Designing a nanobody against a PilZ domain protein

The target is a PilZ domain-containing protein from Novosphingobium, possibly a single domain of it. Its site comprises a helix, nearby loops and part of a strand.

Target sequence: MSVEIPRRAQRRAVVLPAQCRTTNGLRDSGEISDISTQGCCIRTETLMLRVGSRVIIRPDGMEALGGTVRWIAGDCAGLEFDRAIYGPIVDHLVRLHEQGAQIPVSRD

Starting nanobody: DVQLVESGGGLVQPGGSLRLSCAASESIASYLVMAWYRQGPGEQRELVAVIFRDGESDYADSVKGRFTISRDNAKNMVYLLMSNLRPEDTAVYYCNRYYGGPWGQGTQVTVSS

Modelled complex:
């Protein structure tokens, strides 16, 4: 087993609301469906993104993250961040925003 | 816009301790992450510590075990307790939201050998 094999770029499933805008000022709401230290997949409500679009996203409670759309698949835009996110922050976001993995205790 | 004012820096001998303070102009309780950064002479600003809304924290390897980040939501403050300081900790220290802007003036920490 090699400790040199990177694991920090793996995409992790989330349901994470974010505000988004283009560099020319168009704004929209969006939802991030997966995230890694290097990028995310985001679905916008009204904003039409295409490969090469520069976008700025602001996930709930965080400052803006700049990035470039690298691919489009269906209603999802694959974004590559300008700077990698510190890994423990991605871990924390995943824990907070995959609440479906935390099974509620209910009765009836 | 939130304004952040850093204080508590100064000149300290190696092995010494300092407590940095960050006063925010508005509530920080809703911010998922508050952070301390530092920028040494001629260097890029680097992340030092983060504290999450639920109180968990994490640290850069270079300061782990020596620095402690905390927050006081009632006083709208974030702190960085620095112990066992080394000359390489010399920098201007800034607090902010994670990857936040705008930046405050920062507070200078100088560890003199």

All structures and binding changes here are computed predictions, not observations. Residues are numbered sequentially along each chain, and every swap is in the binder, made on the current lead, initially the starting nanobody.

1. If V50Y were made, would binding suffer? Yes, it is predicted to. V50, in CDR2, rests against target Y86, and the tyrosine variant has no reliable pose. The ring may be too bulky for that space.

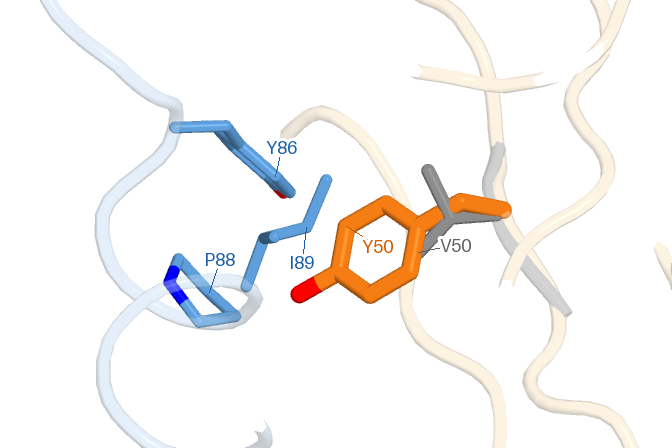
V50Y overlaid on the earlier pose near target Y86, P88 and I89, with the old side chain gray, the new one orange and target residues blue. Here and below, any dashes link polar atoms that lie close in one sampled model; some don't hold up in repeat predictions, and the text doesn't count them.

2. Does V33I retain, exceed or fall short of the current lead's predicted binding? It falls short. V33, in CDR1, touches target I89. Isoleucine is only slightly larger, yet the binder can no longer be placed with confidence, which suggests a snug fit.

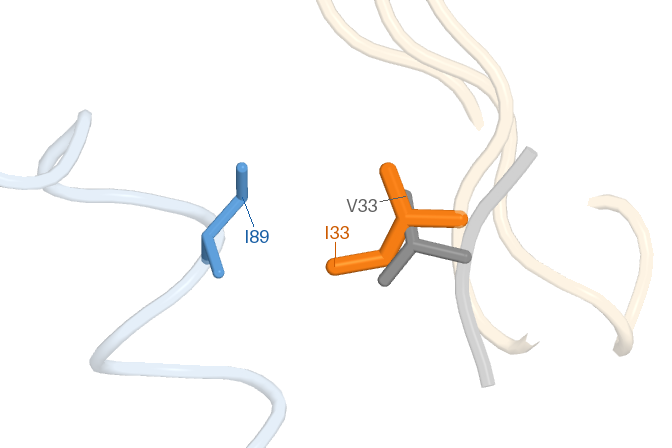
V33I beside target I89.

3. How does F52G affect recognition of the target? Modelled recognition suffers. The CDR2 phenylalanine lies against I89 and H92 on the target helix. Glycine leaves no trustworthy pose, probably because the ring's nonpolar surface is gone.

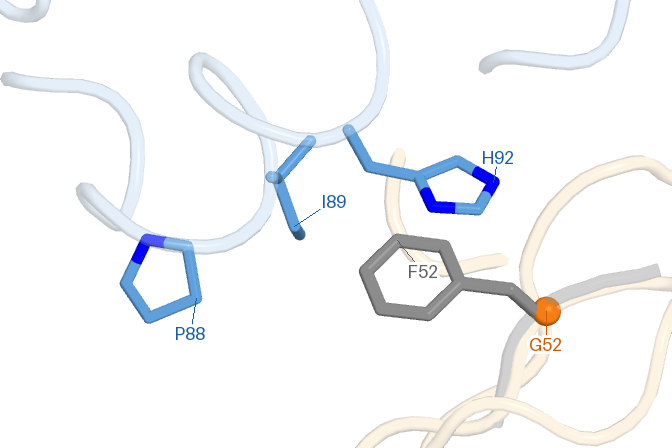
F52G overlaid on the earlier pose near target P88, I89 and H92.

4. What is the expected effect of D54Y together with G100S? The pair is expected to diminish binding. D54 in CDR2 only grazes target H92 and R95, as G100 in CDR3 does target E63. The variant's pose is uncertain, and neither swap can be blamed individually.

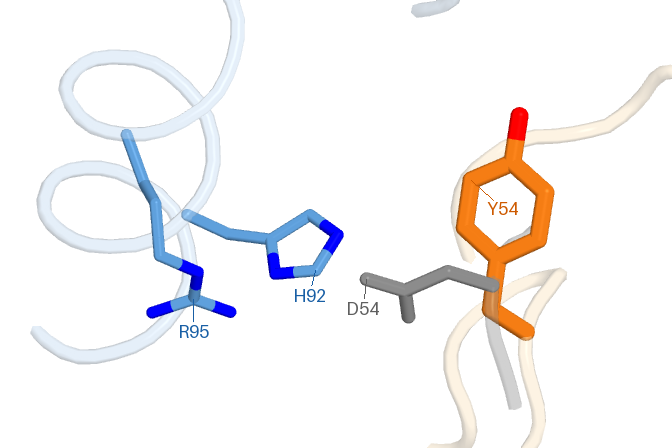
D54Y near target H92 and R95.

5. What does E56S do to affinity? It has no discernible effect on predicted affinity. E56, in CDR2, forms a salt bridge with target R95, whereas serine merely brushes H92 and R95. Binder L32 also loses touch with target L93. The salt bridge seems dispensable, perhaps because water competes for those charges. The current lead stays.

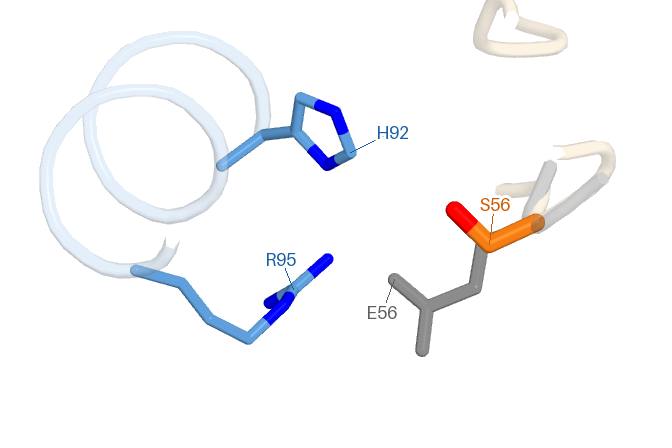
E56S near target H92 and R95.

6. Is G100Y harmful or helpful? Harmful, according to the prediction. Glycine scarcely reaches target E63, and tyrosine gives no dependable pose. CDR3 may need glycine's small size or flexibility here, though the contacts do not establish this.

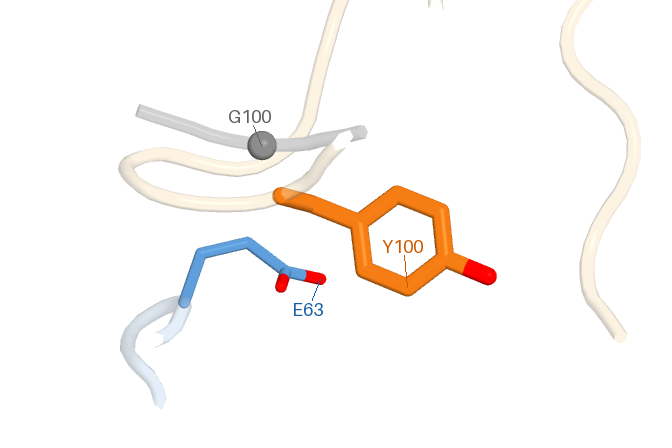
G100Y overlaid on the earlier pose near target E63.

7. If D58Y and Y98K were made together, would binding suffer? Yes, the model predicts so. D58, in CDR2, hydrogen-bonds to target Y86 and sits against Y86 and P88. Y98, in CDR3, contacts target M62, I85, Y86 and I89 and hydrogen-bonds to the Y86 backbone. No convincing pose remains. Bulk at 58 or a charge in the nonpolar setting of 98 could each be responsible.

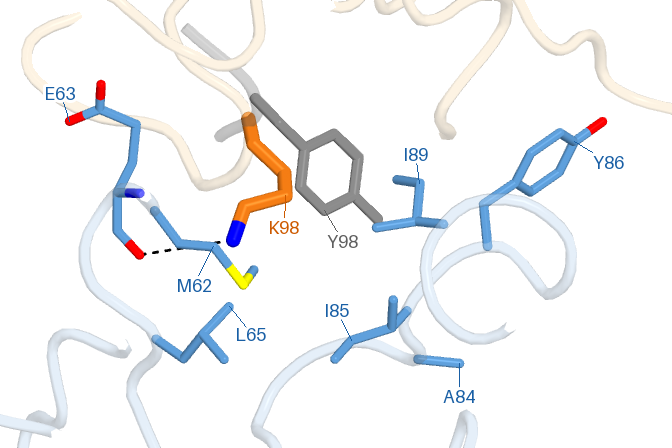
Y98K among target M62, I85, Y86 and I89.

8. Does D58S retain, exceed or fall short of the current lead's predicted binding? It exceeds it. Serine keeps aspartate's hydrogen bond to target Y86 and its packing against Y86 and P88, so the contacts alone do not explain the gain. A neutral hydroxyl may be easier to bury than a carboxylate. This variant becomes the current lead.

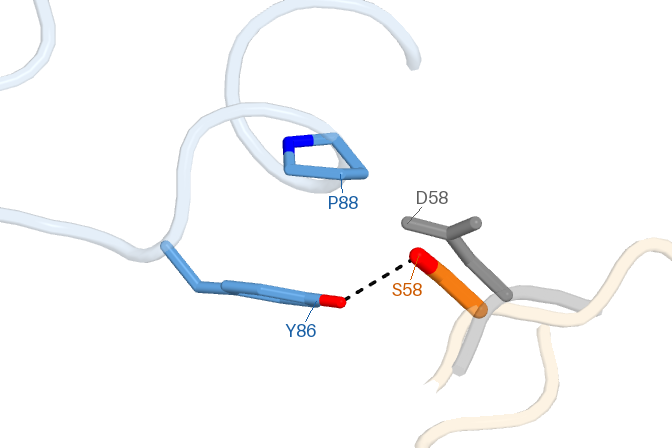
D58S beside target Y86 and P88.

9. How does Y99R affect recognition? Predicted recognition improves. In the current lead, this CDR3 tyrosine leans on target L65 and R83. Arginine keeps those contacts and adds hydrogen bonds to the backbone of target R83 and A84. These apparently outweigh placing its positive charge near that of R83. The swap is carried forward.

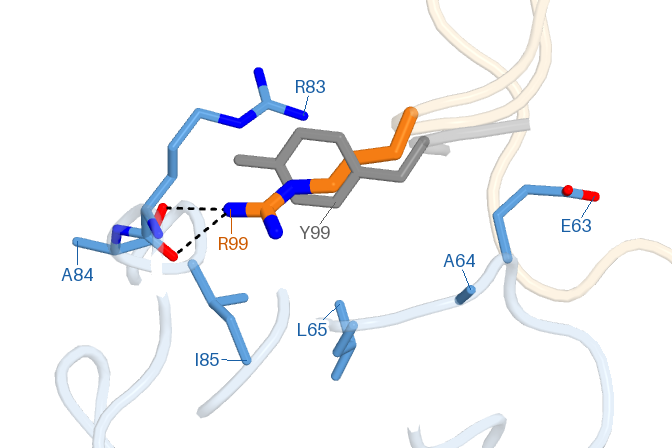
Y99R near target L65, R83 and A84.

10. What is the expected effect of Y31F together with E56Y? The pair is expected to enhance binding. Position 31, in CDR1, only skims target G61 either way. In the current lead, E56 touches and hydrogen-bonds to target H92 and pairs with R95; tyrosine keeps only the packing against H92. Meanwhile, binder V50 reaches target I89, binder F52 reaches L96, and binder D54 hydrogen-bonds to H92. A closer fit to the helix is a plausible explanation, although neither swap is tested alone. Both join the current lead.

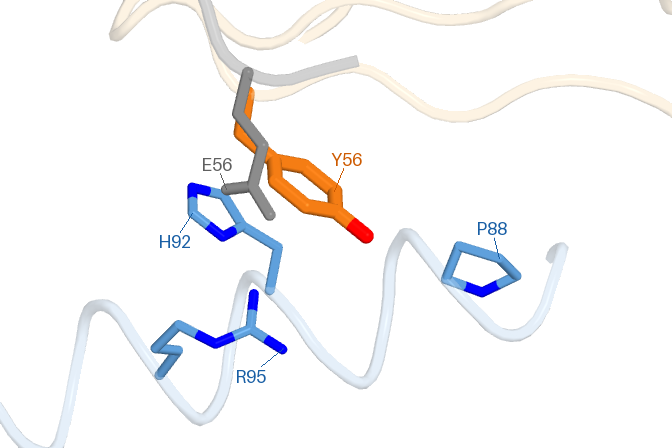
E56Y near target P88, H92 and R95.

11. What does Y56V do to affinity? Computed affinity decreases. Tyrosine lies against target H92, while valine hardly reaches H92 or R95. The newly gained contacts of binder V50, F52 and D54 disappear, though binder Y98 picks up target M62. This suggests that the ring at 56 helps seat its CDR2 neighbours on the helix.

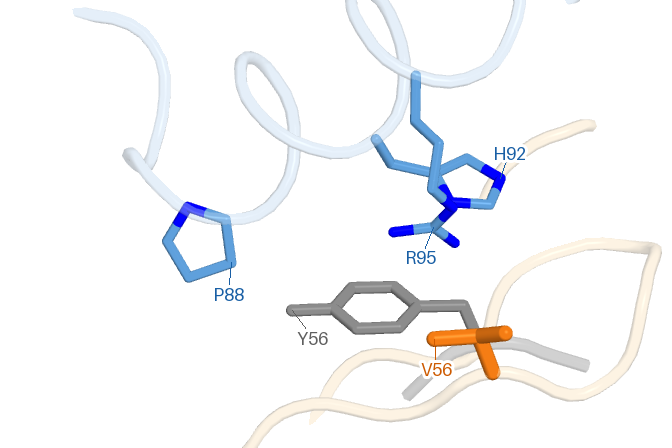
Y56V near target P88, H92 and R95.

12. Is S58R combined with R97Q harmful or helpful? Very harmful, in the prediction. S58 hydrogen-bonds to target Y86 and touches P88, while R97, in CDR3, forms a salt bridge with target E63. The variant docks differently, with R58 against target A13 and Q97 finding no stable partner. Crowding at 58, the missing charge pair, or both may dislodge it.

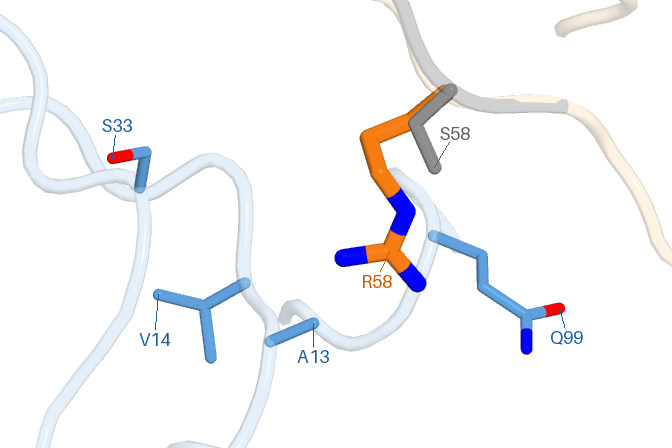
S58R near target A13, V14, S33 and Q99, with the earlier binder overlaid on the variant's pose.

13. If S30G were made, would binding suffer? No, it is predicted to hold about steady. Serine and glycine at this CDR1 position both make only glancing contact with target G61, so the hydroxyl seems to contribute little. The swap is not kept.

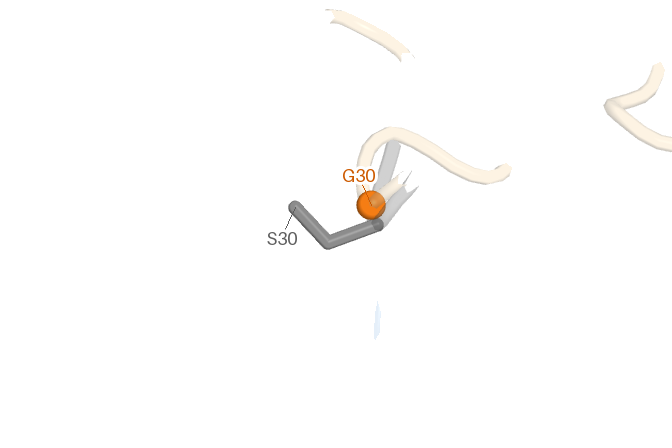
S30G, with no target residue close enough to be drawn.

14. Does Y56N with S58L retain, exceed or fall short of the current lead's predicted binding? It falls short. Y56 had been against target H92, and S58 against Y86 and P88. In a changed pose, N56 just brushes target R43, while L58 meets A13, V14 and V15. Losing the ring or the hydroxyl could matter, and the pair cannot separate them.

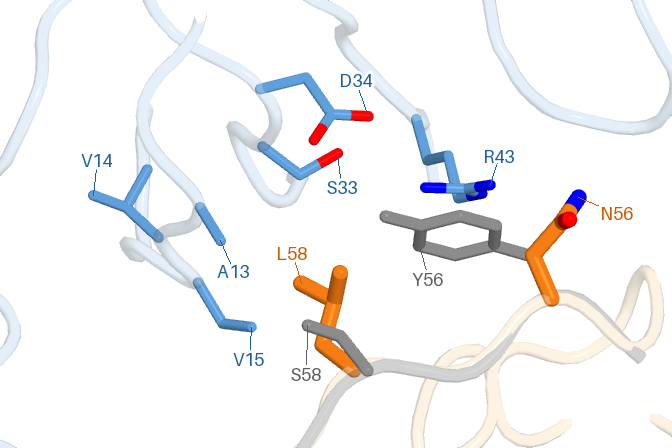
S58L and Y56N near target A13, V14, V15 and R43, with the earlier binder overlaid on the variant's pose.

15. How does L32P affect recognition? Modelled recognition suffers. L32, in CDR1, touches target G61 and M62 and shares a backbone hydrogen bond with G61. Proline, which has no backbone NH, keeps the packing but loses that bond. Binder V33, F52 and D54 also lose packing against target I89, L96 and H92, respectively. New contacts from binder A60 to target Y86 and binder Y98 to M62 apparently do not compensate.

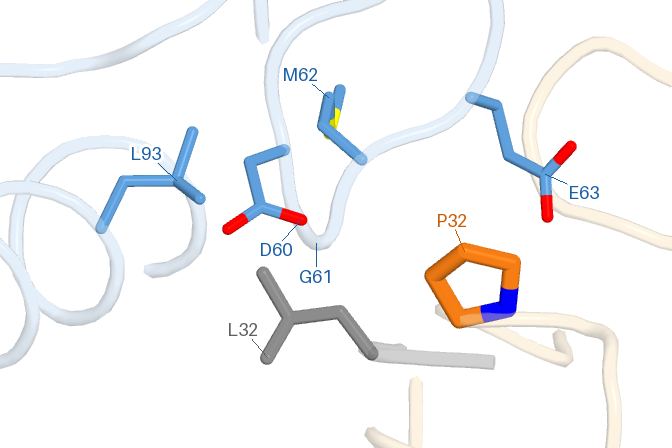
L32P beside target G61 and M62.

16. What is the expected effect of L32F? It is expected to diminish binding greatly. Phenylalanine still touches target G61 and M62, but the backbone bond is lost despite an available NH. Binder F52 and D54 again lose packing against target L96 and H92. Leucine's shape may be what lets the loop and helix contacts coexist, though the contacts do not explain why the ring fares worse than proline.

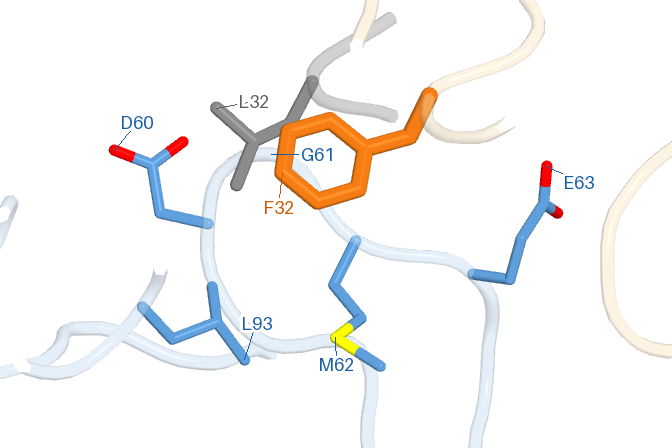
L32F beside target G61 and M62.

The best design is variant 10, carrying Y31F, E56Y, D58S and Y99R. Its predicted binding is far better than the starting nanobody's, with moderate confidence in the modelled interface.

Final sequence: DVQLVESGGGLVQPGGSLRLSCAASESIASFLVMAWYRQGPGEQRELVAVIFRDGYSSYADSVKGRFTISRDNAKNMVYLLMSNLRPEDTAVYYCNRYRGGPWGQGTQVTVSS

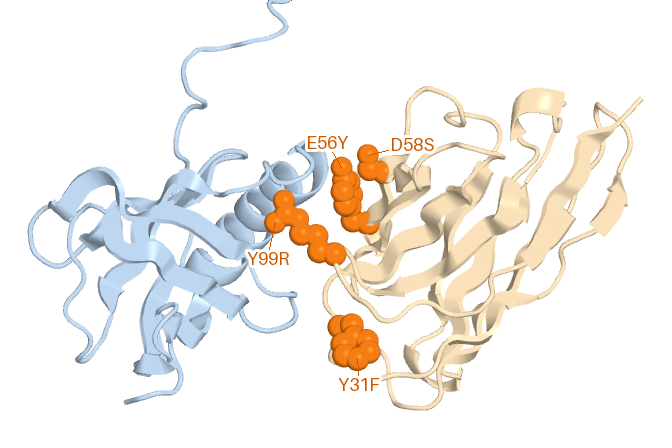
The final complex, with the target pale blue, the binder pale orange and side chains that differ from the start as orange spheres.

The predictions favor a close-fitting, largely nonpolar surface around target Y86, I89 and H92. On the binder, that means valines at 33 and 50, phenylalanine at 52 and tyrosine at 56. Binder L47 and Y98 also rest against Y86, and the backbone of binder Y59 hydrogen-bonds to it. Position 58 does best with a small, neutral hydrogen-bonding side chain.

At the target's loops, the predictions favor binder L32 with its backbone bond to G61, and arginine at 99 to reach the backbone of R83 and A84. Binder R97 pairs with target E63, although its contribution, like that of Y98, is never isolated. A salt bridge to target R95 appears optional. The changes to avoid are extra bulk at binder positions 33, 50, 100 and probably 58, removal of the rings at 52 and 56, and proline or phenylalanine at 32.